Scientist: The target is the stress-induced morphogen BolA from Pseudomonadota, with this sequence: MTTIDQIRERLAVLDPVSVEIDDDSALHAGHAGARSGGGHYRLTIVAECFQGKNTVARHRLVYDALGDLMRTRVHALAVRALTADEA

The starting minibinder is: SEREAVAREVKRKIRQALKEAIDKIAEPYREGKISEEEFEKIKAKLEELAEVHLEANMDDLSIDDLLELLQIAQKNISNFLNDVLQEIKEAQ

Backbone model:
């Protein structure tokens, strides 16, 4: 199971309308085969649970859902957490 | 207000972190260790990382939340930069 598959599985607890994940790790500076650790991802997630929450509160909901992936597989995560009206 | 001043400072510091990261990638570029195409791709990724945080709505953030947003942005930029620099070093 890929790290992206694991991220999608974990985010299911937020009951999202949509989840888009970009794997920036595959774009490491043209140095084939080189890796320094966990991956770098950009996430856009649309969910009702973000309604009424500020950016930091939404970010925490995402980080809490990912749990230990943030310590093992995800080294950097840029998050856009939106409601349907904002998407 | 004090909160508005902190929000402006957070944006300034995120932009500063971006500029410093680009300057650090410029060194291996000047040394011929990465191509112009590779340099532009890395620069674009750093710019995207910074922009995601700069685009965040800061109007409802407390001072503590603003400082947390800054910490998140700085960590994301730093982790990406350090991983890229390590990859360049290992490719030499």
């Amino acid at each position: 199971m890929t790290t992206i598959d694991q991220i999608r599985e974990r985010l299911a607890v937020l009951d999202p309308v949509s989840v888009e994940i970009d794997d920036d790790s595959a774009l490491h500076a043209g140095h084939a085969g080189a890796r320094s650790g966990g991956g770098h991802y950009r996430l856009t997630i649309v969910a009702e649970c973000f309604q009424g929450k500020n950016t930091v509160a939404r970010h925490r909901l995402v980080y809490d859902a990912l749990g230990d992936l943030m310590r093992t597989r995800v080294h950097a995560l840029a998050v856009r957490a939106l409601t349907a009206d904002e998407a | 207000s004090e909160r508005e001043a902190v929000a402006r400072e957070v944006k300034r510091k995120i932009r500063q972190a971006l500029k410093e990261a680009i300057d650090k990638i410029a060194e291996p570029y000047r040394e011929g260790k990465i191509s112009e195409e590779e340099f532009e791709k890395i620069k674009a990724k750093l710019e995207e990382l910074a922009e995601v945080h700069l685009e965040a709505n800061m109007d409802d953030l407390s001072i503590d939340d603003l400082l947390e947003l800054l910490q998140i942005a700085q960590k994301n930029i730093s982790n990406f930069l350090n991983d890229v620099l390590q990859e360049i070093k290992e490719a030499q």

Colleague: Every structure and every effect on binding here comes from computation rather than experiment.

Scientist: What does N79Y do, in the binder's third helix?

Colleague: Predicted affinity falls. The binder's N79 rests against target H75 and hydrogen-bonds to its backbone. With tyrosine, no reliable binding arrangement emerges, perhaps because the large ring cannot fit where the small amide does. The starting sequence remains the working design.

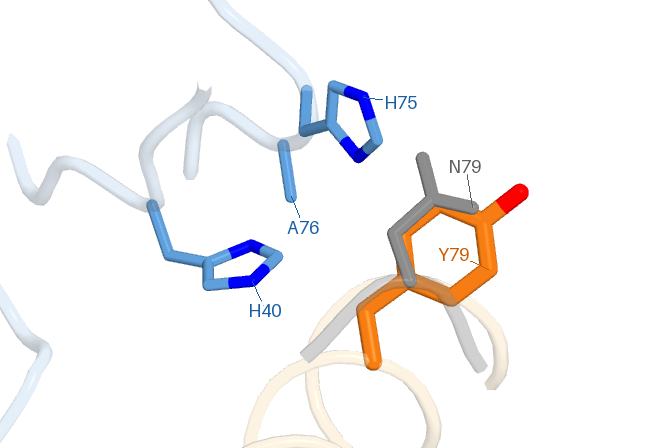
N79Y beside target H40, H75 and A76, with the old side chain gray, the new one orange and target residues blue. Here and below, any dashes link polar atoms that lie close in one sampled model; the text follows the consensus of the predictions, so the two can differ.

Scientist: And N76L+N79D, in the same helix?

Colleague: The pair lowers predicted affinity. Binder N76 hydrogen-bonds to the backbone of target L77, whereas leucine lies against target A76, L77 and A78 without that bond. Aspartate at 79 loses the bond to target H75 and only grazes the surface. Neither new side chain can donate a hydrogen bond as asparagine does, which may explain the loss, though their effects cannot be separated.

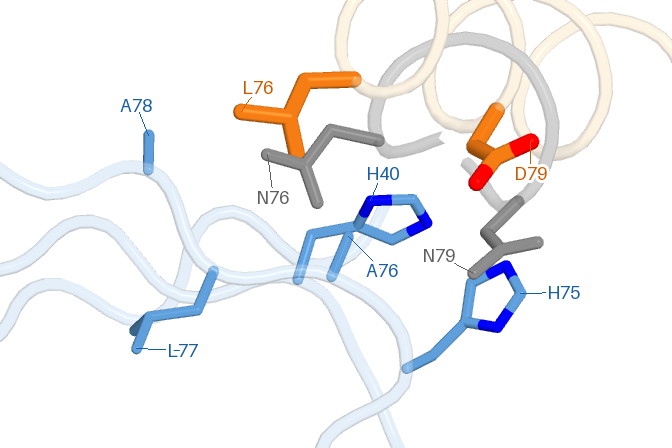
N76L+N79D with target H40, H75, A76, L77 and A78.

Scientist: How does L61R+Q86N fare?

Colleague: Predicted affinity falls sharply, and the binder can no longer be placed with confidence. Its loop residue L61 sits against target N54 and V56, while Q86 in the third helix hardly reaches target S36. Putting a charge beside that valine is the likelier problem, but neither substitution appears alone.

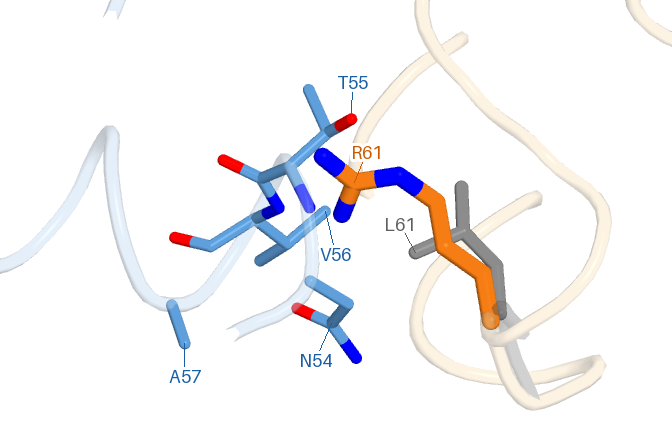
L61R laid onto the earlier design's pose, near target N54, T55, V56 and A57.

Scientist: What about L69I in the third helix?

Colleague: It reduces predicted affinity. Binder L69 only brushes target V56, yet the variant has no dependable pose. So light a contact does not explain the result. Isoleucine branches closer to the backbone, which might disturb the helix or its packing.

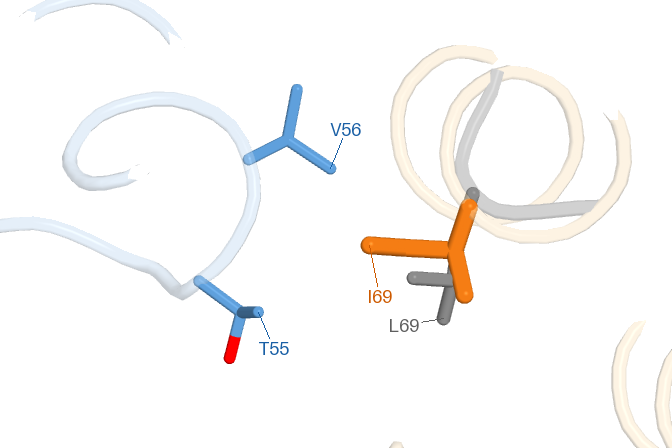
L69I laid onto the earlier design's pose, beside target T55 and V56.

Scientist: What happens with K45G in the second helix?

Colleague: Predicted affinity rises, and K45G enters the working design. The binder's lysine forms a salt bridge with target D24, but also brings its positive charge close to target R42. Glycine gives up the bridge and scarcely touches D24. Relief from repulsion or crowding plausibly outweighs the lost attraction, so a salt bridge should be judged together with its neighbors.

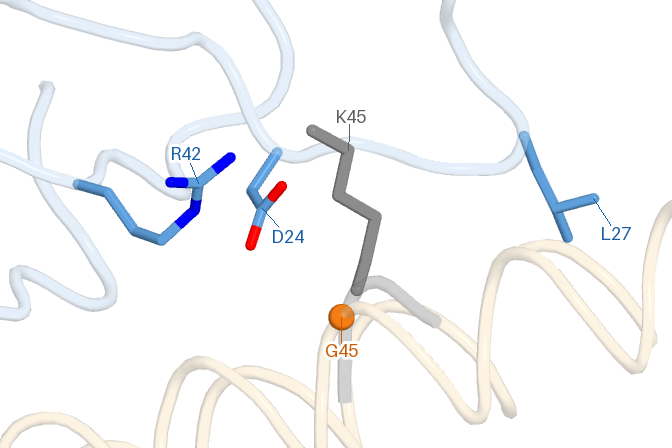
K45G with target D24, L27 and R42.

Scientist: And D83E in the third helix?

Colleague: Predicted affinity falls relative to the new working design. Like aspartate, glutamate hydrogen-bonds to target H40 and H75. Elsewhere, binder H53 gains contact with target A78, but binder E68 leaves target V56 and binder I72 leaves target Y63. The longer side chain may keep its partners at the price of shifting the helix.

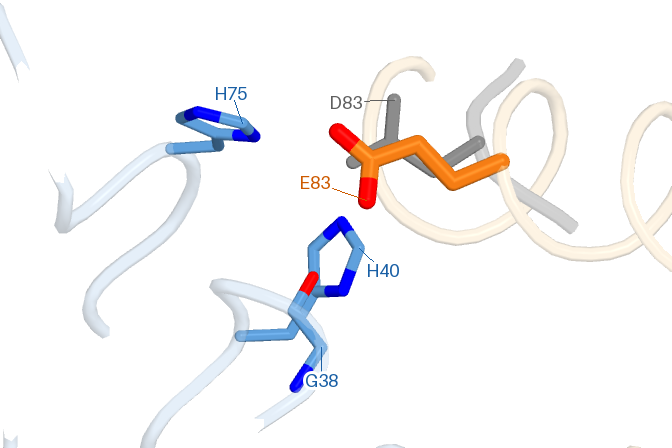
D83E beside target G38, H40 and H75.

Scientist: What does E87D do, a turn farther along?

Colleague: Predicted affinity holds steady, so the substitution is not kept. The shorter acid retains the hydrogen bond to target H28 and settles against that residue, while giving up contact with target L27 and a salt bridge to target R35. Those interactions seem either dispensable or offset by the new packing.

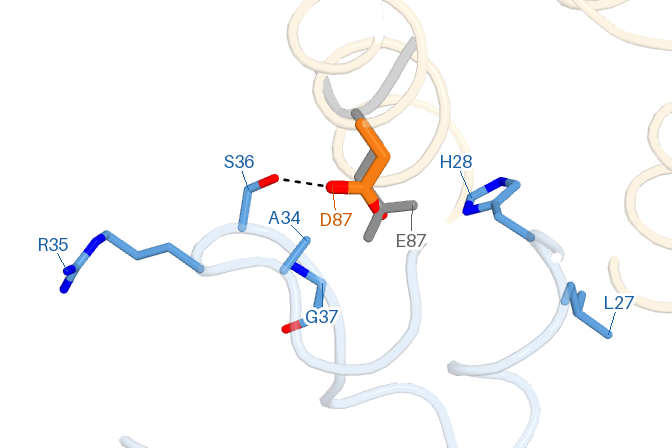
E87D among target loop residues including L27, H28 and R35.

Scientist: How about I42L in the second helix?

Colleague: There is little change in predicted affinity, and isoleucine stays. Binder I42 lies against target A26 and L27, whereas leucine only skims L27. Binder H53 meanwhile picks up target A78, which may compensate.

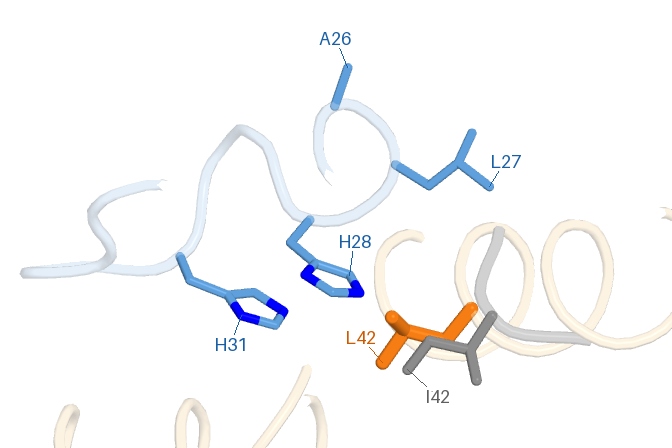
I42L with target A26, L27, H28 and H31.

Scientist: And A56I, in the loop after that helix?

Colleague: Predicted affinity falls steeply. Isoleucine presses against target T55, which alanine hardly touches, and binder E38 and D83 gain packing with target H31 and H75, respectively. However, binder N57 loses its backbone hydrogen bond to T55. The added bulk may push the loop out of position, a cost the extra contacts apparently cannot repay.

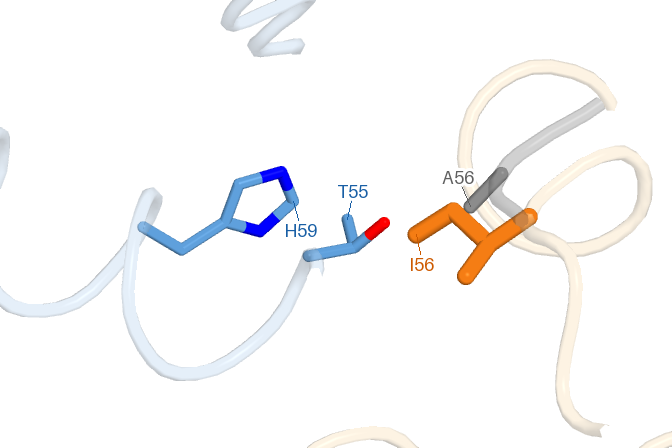
A56I beside target T55 and H59.

Scientist: What comes of I72F+D83F, both in the third helix?

Colleague: Together they lower predicted affinity. The ring at 72 keeps isoleucine's contact with target Y63 and adds target V56 and H59. The ring at 83 meets target G38, G39 and H75, but cannot make aspartate's hydrogen bonds to target H40 and H75. The binder's second helix gains contacts, while its N57 again loses the bond to target T55. Trading polar bonds for bulk may be the trouble, though neither substitution is isolated.

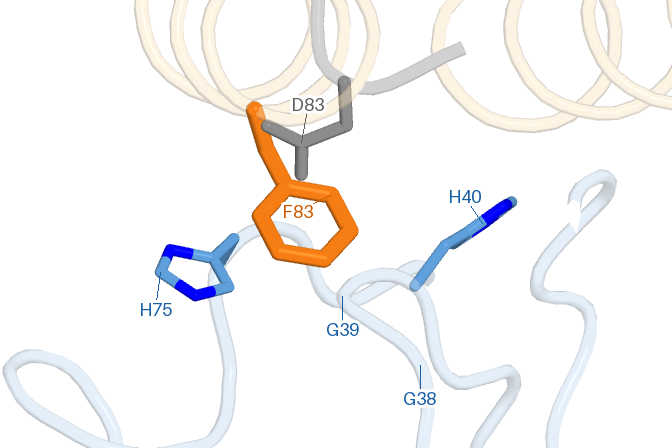
D83F with target G38, G39, H40 and H75.

Scientist: What about Q16E+D65E, in the first and third helices?

Colleague: Predicted affinity rises, and both join K45G in the working design. Binder position 16 has no lasting contact with the target in either form. At 65, glutamate hydrogen-bonds to target N54 and leans on target V56, just as aspartate does. Binder L49 gains target A76, and a backbone hydrogen bond forms between binder D60 and target N54 as the one between binder N57 and target T55 disappears. A subtle reseating or the added negative charge could help, but the contacts do not settle which substitution matters.

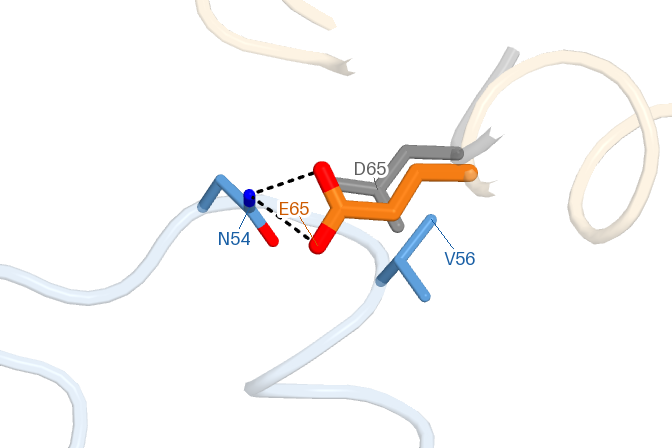
D65E beside target N54 and V56.

Scientist: How does K41R+E87S compare?

Colleague: Its predicted affinity is lower. In the second helix, arginine replaces lysine's packing against target L27 with a hydrogen bond to that residue's backbone. Serine at 87 touches target H31 instead of H28. Binder H53 and N57 gain contacts, but binder E48 loses its salt bridge to target R80, and binder L49 and A56 part from target A76 and T55. These scattered losses may outweigh the gains, with no way to assign them to either substitution.

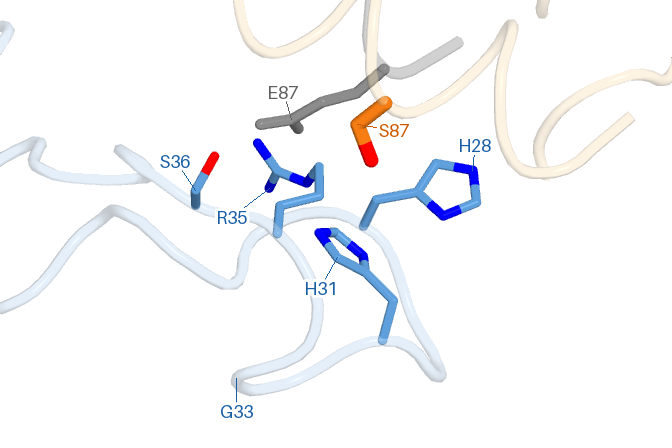
E87S with target H28, H31, G33, R35 and S36.

Scientist: And H53I in the second helix?

Colleague: This raises predicted affinity and is carried forward. Both side chains merely graze target H59, so direct contact explains little. Around them, binder L49 gains target L77, binder L69 gains target T55, and binder N57 recovers its backbone bond to T55. Hydrogen bonds from binder E38 to target H31 and binder D60 to target N54 are lost. The nonpolar isoleucine may help its neighbors settle against the target.

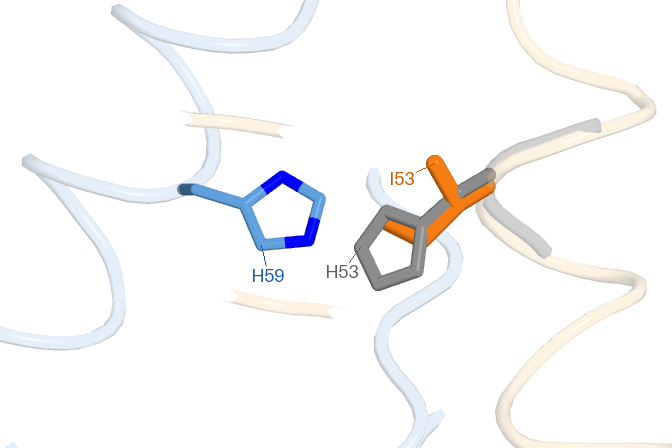
H53I beside target H59.

Scientist: What does L49Y+E55D do in that helix?

Colleague: Predicted affinity stays about level, and the pair is left out. Tyrosine preserves leucine's packing along target A76, L77 and A78, adding hydrogen bonds to target D24 and the backbone of target Y41. The shorter acid at 55 loses its salt bridge to target R80. A gain and a loss may cancel, or both may be unimportant.

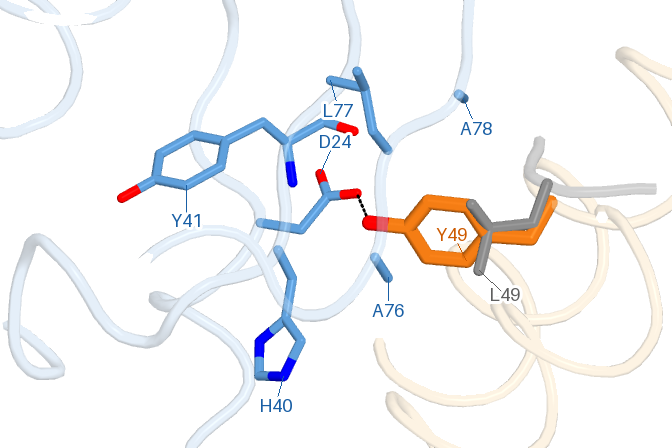
L49Y with target D24, H40, Y41, A76, L77 and A78.

Scientist: And D60H+L69I?

Colleague: There is a large fall in predicted affinity. Binder loop position 60 makes only glancing contact with target N54, before and after. Binder L69 now rests on both target T55 and V56, and isoleucine keeps only V56. Given the earlier fall with L69I alone, that substitution is the stronger suspect.

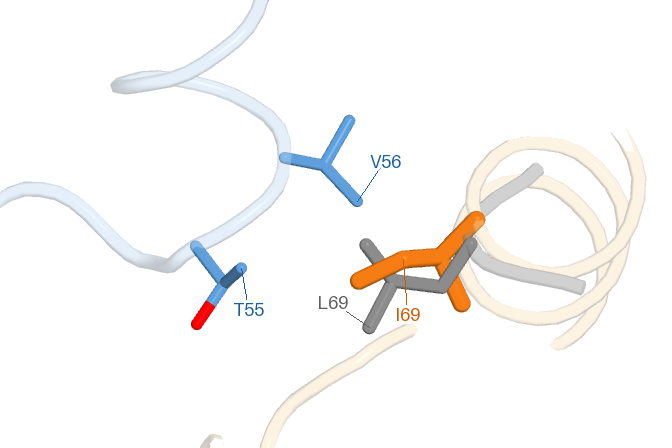
L69I beside target T55 and V56.

Scientist: What happens with E38L in the second helix?

Colleague: Predicted affinity is essentially unchanged, so glutamate stays. It barely reaches target L27, while leucine lies against target H28 and H31. Extra nonpolar contact with this target loop seems to bring little.

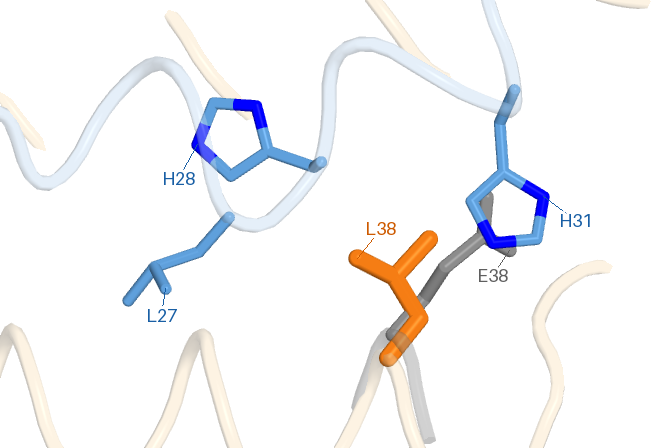
E38L with target L27, H28 and H31.

Scientist: What about D60H by itself?

Colleague: It leaves predicted affinity about the same and is not adopted. Histidine drops the faint contact with target N54, and binder N57, L61 and L69 lose some contacts with target T55 and V56, without evident cost. This points further toward L69I in the paired variant, although the two substitutions could aggravate each other.

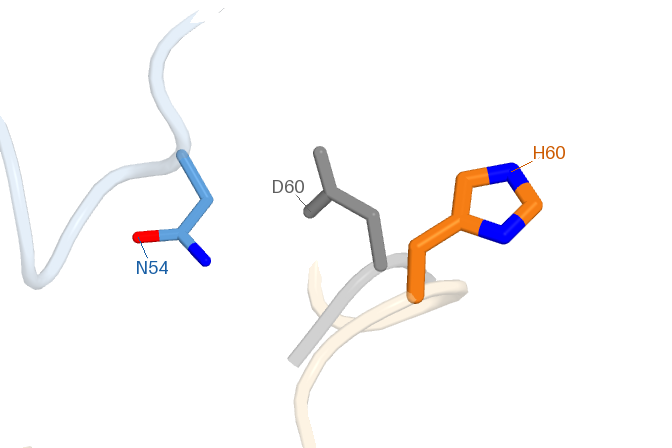
D60H near target N54.

Scientist: How does K41A fare?

Colleague: Predicted affinity hardly moves, and the working design keeps lysine. Binder K41 has no consistent target partner at this stage, while alanine touches target A26. That small contact appears to add little.

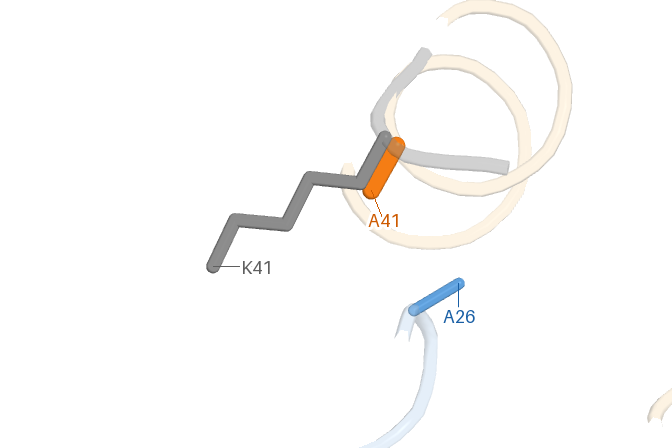
K41A beside target A26.

Scientist: And I72N in the third helix?

Colleague: Predicted affinity falls a long way. Binder I72 nestles against H59 and Y63 on the target's helix, and with asparagine no trustworthy complex is predicted. A polar amide is probably a poor replacement for a hydrocarbon side chain covering those rings.

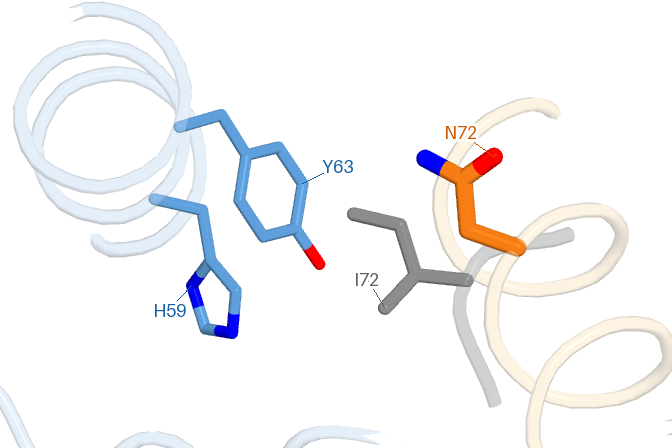
I72N laid onto the earlier design's pose, beside target H59 and Y63.

Scientist: Which design is best overall?

Colleague: The one carrying Q16E+K45G+H53I+D65E. Its predicted affinity is far above the starting design's, and its interface is modelled with confidence. Its sequence is: SEREAVAREVKRKIREALKEAIDKIAEPYREGKISEEEFEKIKAGLEELAEVILEANMDDLSIDELLELLQIAQKNISNFLNDVLQEIKEAQ

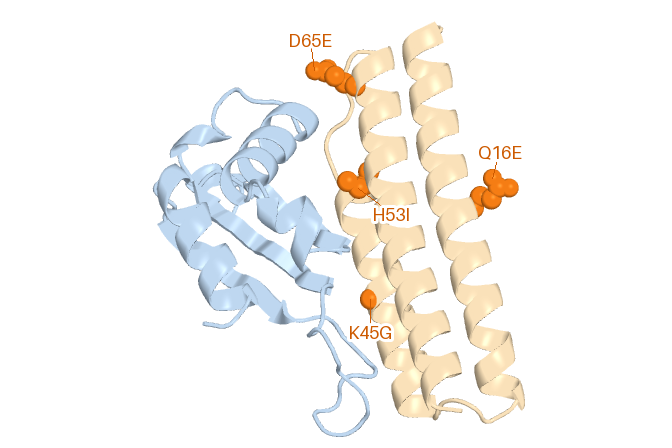
The whole final complex, with the target pale blue, the binder pale orange and side chains that differ from the start as orange spheres.

Scientist: So what does this target want from a binder?

Colleague: The predictions favor closely fitted nonpolar side chains bordered by polar ones. Binder L49 and V52 cover the target strand from A76 to R80, and binder F80 meets target H40 and A76. Binder L61, L69 and I72 cover the target's helix around T55, V56, H59 and Y63. Shape appears to matter along with greasiness, with leucine preferred at 69 and a small residue at 56.

On the polar side, the favored designs keep asparagines at binder 76 and 79 to bond with the target backbone, and a short aspartate at 83 for target H40 and H75. Binder E65 bonds to target N54, while other acids face the target's arginines: binder E48 and E55 pair with R80, E68 with R60, and E90 with R35. Not all of these contacts are probed individually. Glycine is favored over lysine at binder 45, near target R42, and isoleucine over histidine at binder 53.

The predictions argue against bulk at binder 56 or 79, a longer acid at 83, isoleucine at 69 and a polar residue at 72. Less certainly, they disfavor arginine at 61 and giving up the hydrogen bonds at 76 and 83. Single substitutions at binder 38, 41, 42 and 87, facing the target loop around L27 and H28, make little difference to predicted affinity.